# Designing a minibinder against the Poxa3b laccase small subunit

The target is the small subunit of the Poxa3b laccase from Marasmiineae fungi, and the sequence used may be one domain of it. The binder is a 75-residue helical miniprotein. All structures and outcomes here come from computer prediction, and none has been measured in a lab.

Target sequence: MLFRSLFSLACISAALANPLHSRQTENTNDQINQIVDSLDMAIHVSIPNIITLQANHNASDDTIGPEIADLVTAFNSTANDLNDTPISAGSNTTRPRNDDIVVTFTTALSLTTTGISGLTDDMVPGLTGMFAPLDEAIAASIAALNRTLPGSGTLTHIMMLDARQFLADEGMTESLAALGF

Starting design: SKKKYEYLLDRLRRALKNPDSVETVERVLEYFSGDDDEDFRELAKELLKSLRENGSSRSILKKLMKIVKEYLRNQ

The site is largely helical. It includes the target's hydrophobic V103, L155, I158, M159 and L161, its polar T104, T107, S110 and T114, and its acidic D37, D40, D99, D100 and D162, with R97 on a nearby loop. The starting design meets it with helices 1 and 2. Mutations always refer to the binder, and each mutant is built on and compared with the best design so far.

## 1. S1Y/R27L

The binder's N-terminal S1 only grazes the target's R95 and D100, while R27, in helix 2, rests against the target's L161. With both replaced, predicted affinity decreases.

Y1 makes no more contact than the serine did, and L27 only brushes I158 and L161. A new salt bridge from the binder's R14 to D162 does not compensate. Weaker packing or the lost charge at position 27 may be responsible, but the mutations are not separated here.

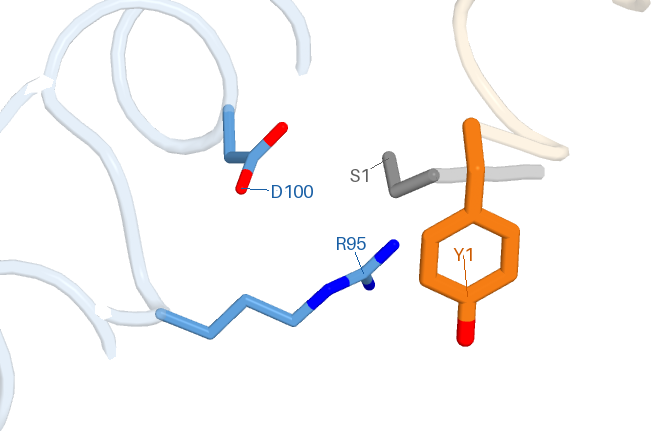
S1Y beside the target's R95 and D100, with the old side chain in gray, the new one in orange and target residues in blue. Dashes in these pictures mark polar contacts in a single prediction; the text counts only contacts that most of the models share.

## 2. R14I/D36G

R14, in helix 1, hydrogen-bonds to the target's T114, and the binder's loop residue D36 lightly touches the target's N92. Predicted affinity falls sharply, and the model cannot place the mutant with confidence.

There are thus no reliable new contacts to examine. An isoleucine side chain cannot hydrogen-bond, and glycine removes a charge and may loosen the loop, so either could contribute.

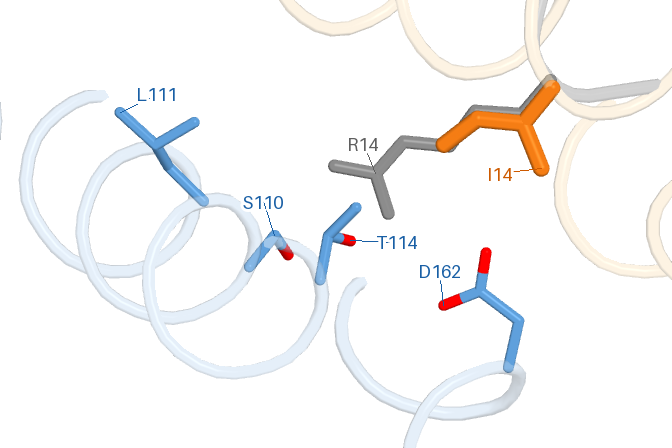
R14I laid onto the earlier design's pose, with the target's S110, L111, T114 and D162.

## 3. Y7I/R14F

Both mutations lie in helix 1, where Y7 packs against the target's M159 and R14 bonds to T114. The result is a large decrease in predicted affinity, again without a dependable pose.

Both mutants with a hydrophobic residue at position 14 have lost ground, which suggests that this spot prefers a polar one. Each carries a second mutation, however, and losing the Y7 ring could matter as much.

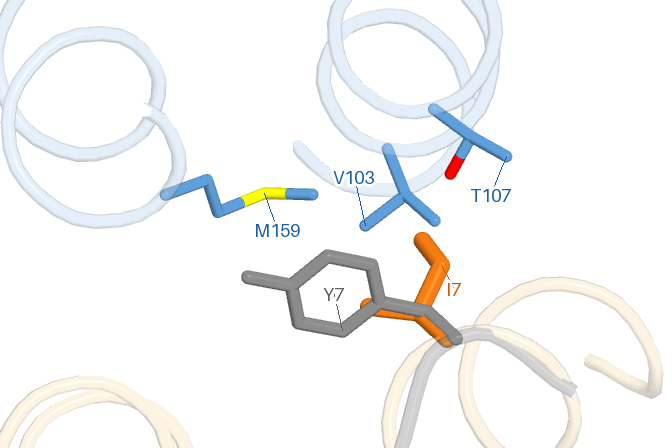
Y7I laid onto the earlier design's pose, with the target's V103, T107 and M159.

## 4. K3W

K3, early in helix 1, forms a salt bridge with the target's D37 and both hydrogen-bonds to and packs against T104. With tryptophan here, predicted affinity falls.

W3 lies against D99, V103 and L155 instead, and the binder shifts. Some salt bridges appear elsewhere, but the hydrogen bonds from the binder's R11 to S110 and from Y31 to D99 disappear. The extra hydrophobic contact seems a poor trade for a lysine that holds the helix in position.

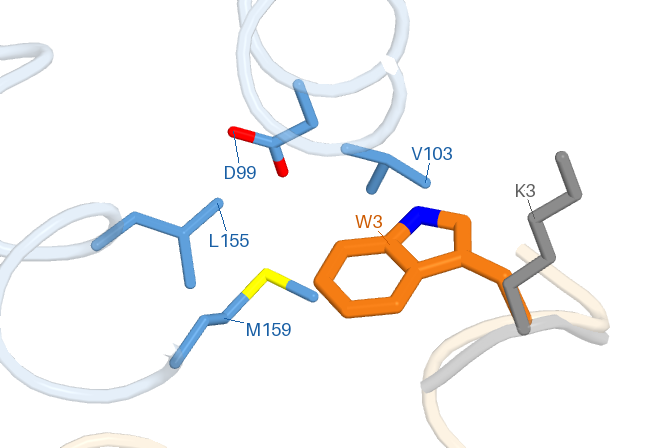
K3W with the target's D99, V103, L155 and M159, the old binder laid onto the new pose.

## 5. K4S/F32I

The binder's K4 touches the target's D99 and pairs with D100, and F32, in helix 2, leans on the target's L155. Predicted affinity decreases for this mutant.

S4 contacts D99 and L155 but forms no salt bridge, and I32 has no lasting contact. The pose moves, bringing the binder's Y7 and L8 onto I158 while breaking K3's bonds to the target's D37 and T104. Losing those polar anchors may outweigh the new packing, though neither mutation can be singled out.

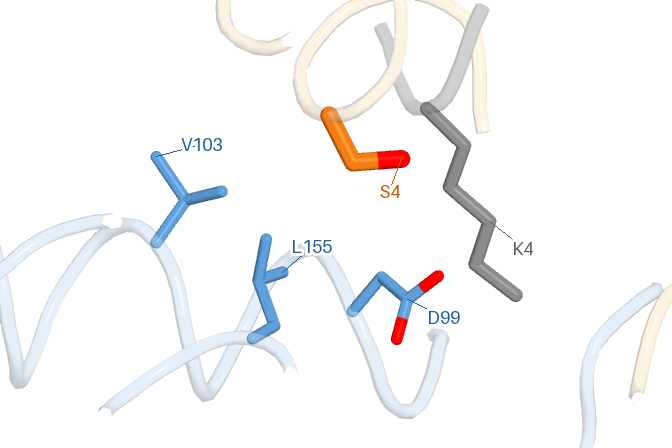
K4S with the target's D99, V103 and L155, the old binder laid onto the new pose.

## 6. F32Y

This mutation adds a hydroxyl to the ring that packs against the target's L155. Predicted affinity falls, and the binder's placement becomes uncertain.

The hydroxyl may be hard to accommodate beside a leucine, where it lacks a polar partner. Without a trustworthy pose, that remains a guess.

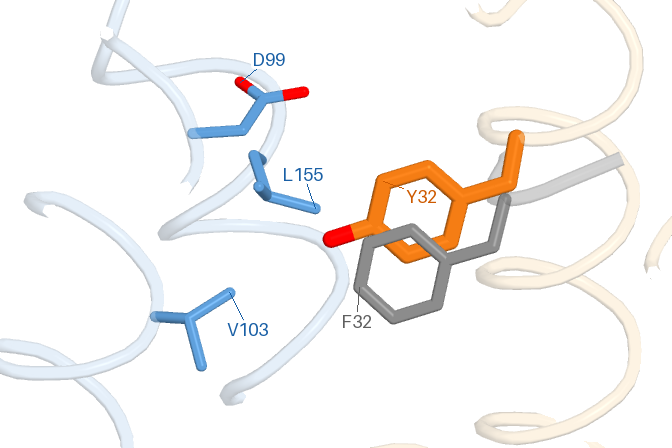
F32Y with the target's D99, V103 and L155.

## 7. R14N

The arginine that bonds to the target's T114 becomes a shorter, neutral asparagine. Predicted affinity rises sharply, and this mutant becomes the best design so far.

N14 hydrogen-bonds to the target's D162. The binder's R11 now packs against D162 and T24 against L161, although Y31 loses touch with I158 and K4 comes near the like-charged R97. A compact polar residue may let the binder settle around D162 without crowding R11, while keeping the hydrogen-bonding ability that isoleucine and phenylalanine lack.

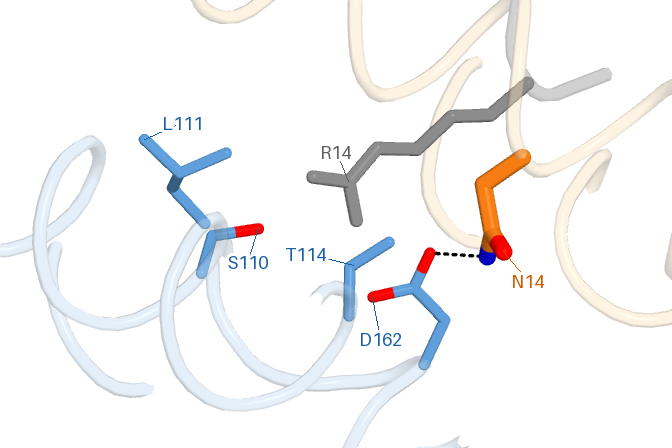
R14N with the target's S110, L111, T114 and D162.

## 8. K3I/D10N

In the design carrying R14N, K3 forms a salt bridge with the target's D40, and D10, also in helix 1, has no consistent target contact. Replacing both brings a steep fall in predicted affinity.

I3 only packs against T104, N10 remains out of contact, and the binder's V28 leaves I158. As with K3W, the missing salt bridge is a plausible cause, though D10N may share the blame.

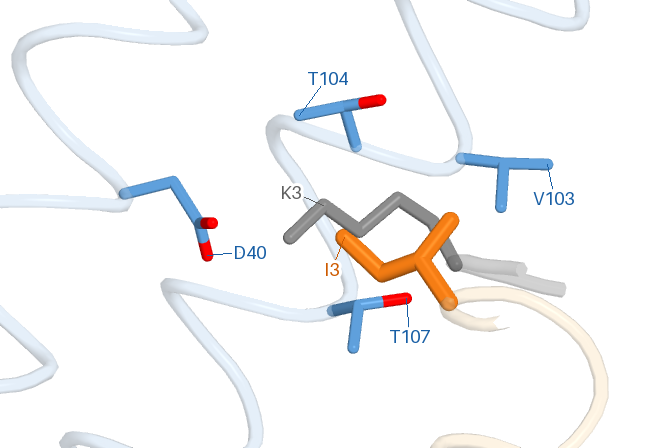
K3I with the target's D40, V103, T104 and T107.

## 9. D10E

The binder's D10, which makes no regular contact with the target, gains a methylene and keeps its charge. Predicted affinity decreases greatly.

E10 just reaches the target's N92. The pose shifts, and the binder loses R11's packing on D162 and T24's hydrogen bond to that residue's backbone. The contacts do not show why so small a change moves the binder.

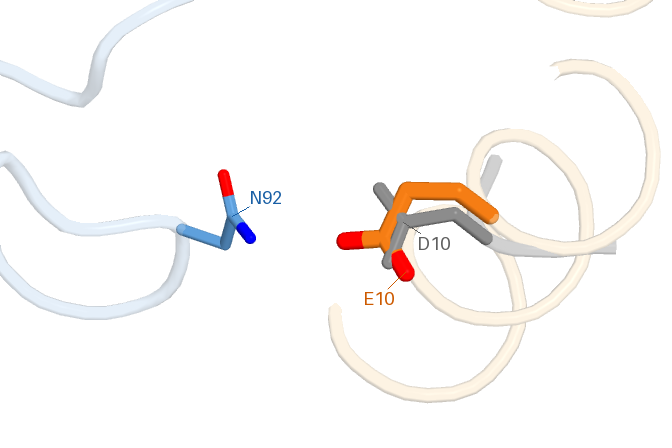
D10E with the target's N92, the old binder laid onto the new pose.

## 10. T24S/F40L

T24, in helix 2, packs against the target's L161 and D162 and hydrogen-bonds to the D162 backbone. The binder's F40, in helix 3, has no steady contact with the target. Predicted affinity increases, so both mutations join R14N in the best design so far.

S24 keeps the packing without the hydrogen bond, and L40 stays off the interface. Y31 regains I158, while N14's bond to D162, R11's packing on D162 and V28's contact with M159 are lost. These contacts do not readily explain the gain, which could come from a smaller residue at 24, from repacking within the binder around 40, or from both.

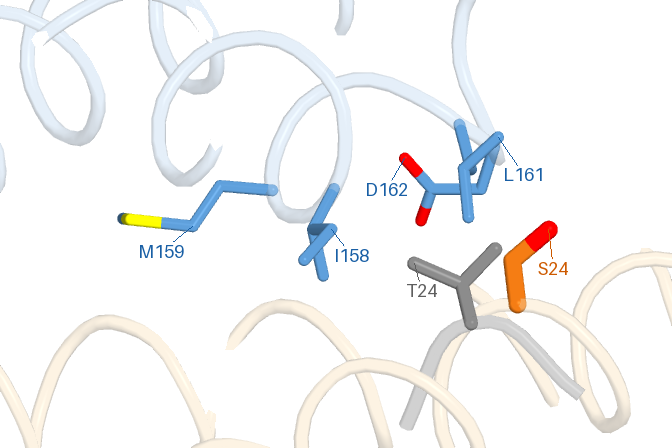
T24S with the target's I158, M159, L161 and D162.

## 11. R27L

R27 still lies against the target's L161, and this time it is changed alone. A large fall in predicted affinity follows.

L27 also packs against L161, so hydrophobic contact there is apparently not enough. Arginine's length or its positive charge near an acidic surface may be what counts, although it shows no salt bridge.

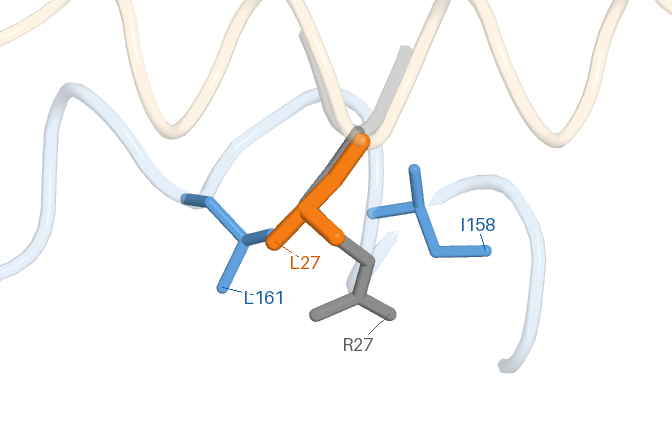
R27L with the target's I158 and L161.

## 12. Y7W/R27E

The binder's Y7 now both packs against the target's M159 and hydrogen-bonds to its backbone, and R27 contacts L161. With this pair of mutations, predicted affinity falls steeply.

W7 touches T107 and M159 but loses the hydrogen bond. E27 still reaches L161, and the binder's K4 gains a salt bridge with D99. The lost bond and the reversed charge could each be costly.

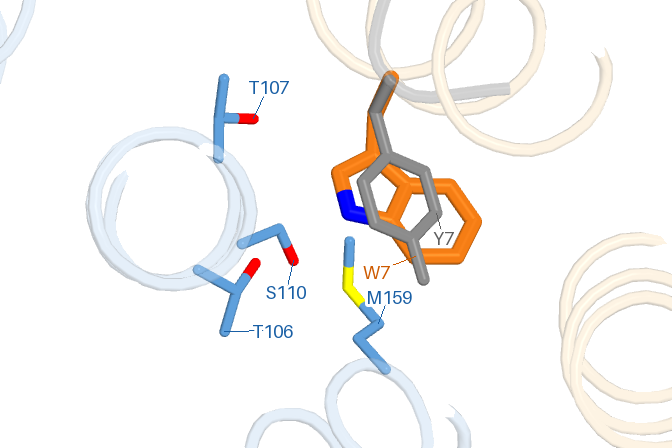
Y7W with the target's T106, T107, S110 and M159.

## 13. R27E

Here the arginine beside the target's L161 is the only residue replaced. Predicted affinity decreases sharply, and no reliable pose emerges.

This mutation alone could therefore account for the previous result. Since neutral leucine and acidic glutamate both fare poorly, the positive charge probably matters, and glutamate may also be repelled by the target's D162.

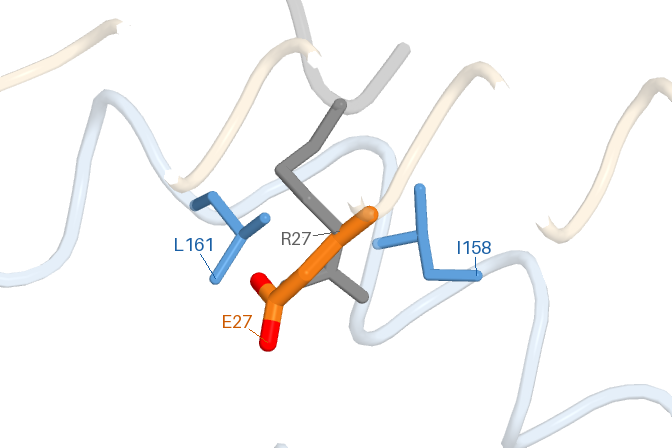
R27E with the target's I158 and L161.

## 14. D37E

The binder's own D37, a loop residue with no persistent target contact, is lengthened to glutamate. The mutant shows a large decrease in predicted affinity.

E37 forms a salt bridge with the target's R95, so the contacts leave the result unexplained. Aspartate often helps shape loops and cap helices, and such a role may be disturbed here.

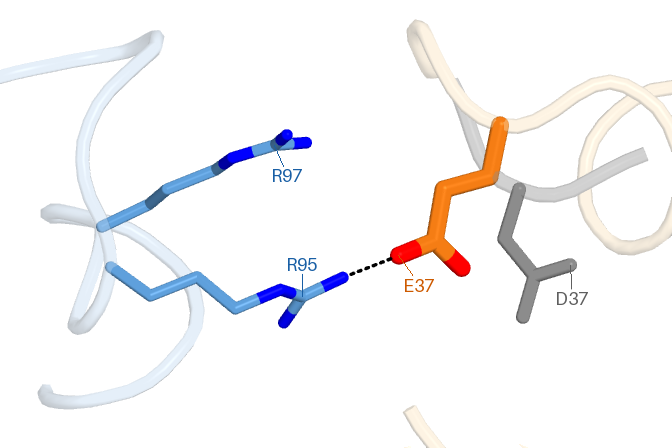
The binder's D37E with the target's R95 and R97.

## 15. Y7W

Tryptophan alone replaces the tyrosine that packs against the target's M159 and bonds to its backbone. Predicted affinity falls, though less than when R27E accompanies it.

W7 keeps the packing but again loses the hydrogen bond. The binder's K4 pairs with D100 and S24 bonds to the I158 backbone, while R11 loses its bond to T114. Tyrosine probably fits best because it offers both a ring and a well-placed hydroxyl.

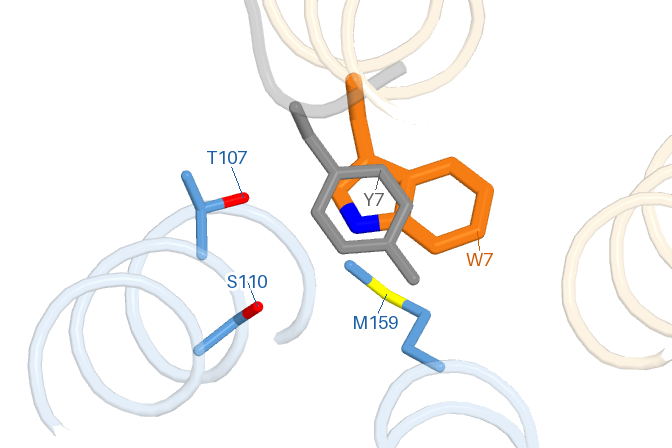
Y7W with the target's T107, S110 and M159.

## What the target wants from a binder

The best design overall is mutant 10, which carries R14N/T24S/F40L. Its predicted affinity is far higher than that of the starting design, and its interface is modelled with confidence.

Final design: SKKKYEYLLDRLRNALKNPDSVESVERVLEYFSGDDDEDLRELAKELLKSLRENGSSRSILKKLMKIVKEYLRNQ

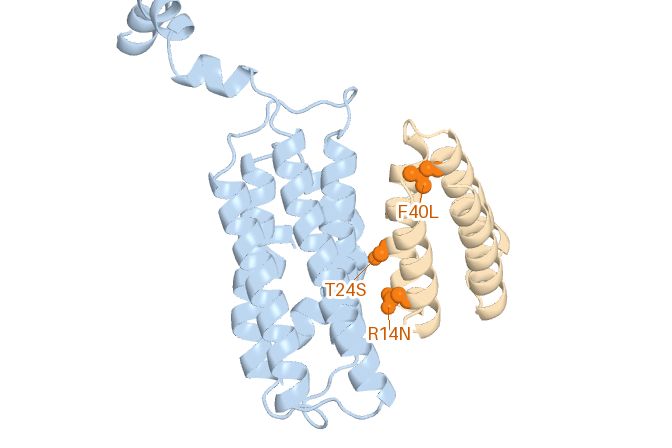
The final complex, with the target in pale blue, the binder in pale orange and the side chains that differ from the start as orange spheres.

Along helix 1, the predictions favor basic residues facing the target's aspartates. The binder's K3 pairs with the target's D37 and D40 and bonds to T104. R11, never mutated, pairs with D162 and bonds to S110 and T114. Between them, position 7 favors tyrosine against M159. At position 14, a short polar asparagine gives the clearest single gain, even though its bond to D162 does not persist.

Helix 2 covers the hydrophobic patch. The binder's S24 and R27 lie against L161, V28 against I158, and Y31 against L155 and I158 with a hydrogen bond to D99. Position 27 favors arginine, while S24 is supported only together with L40. In the following loop, the binder's D36 pairs with the target's R97.

The predictions argue against hydrophobic replacements for K3, leucine or glutamate at 27, tryptophan at 7, tyrosine at 32 and, less certainly, hydrophobic residues at 14. They also disfavor lengthening the binder's D10 or D37 to glutamate, even where that adds a contact.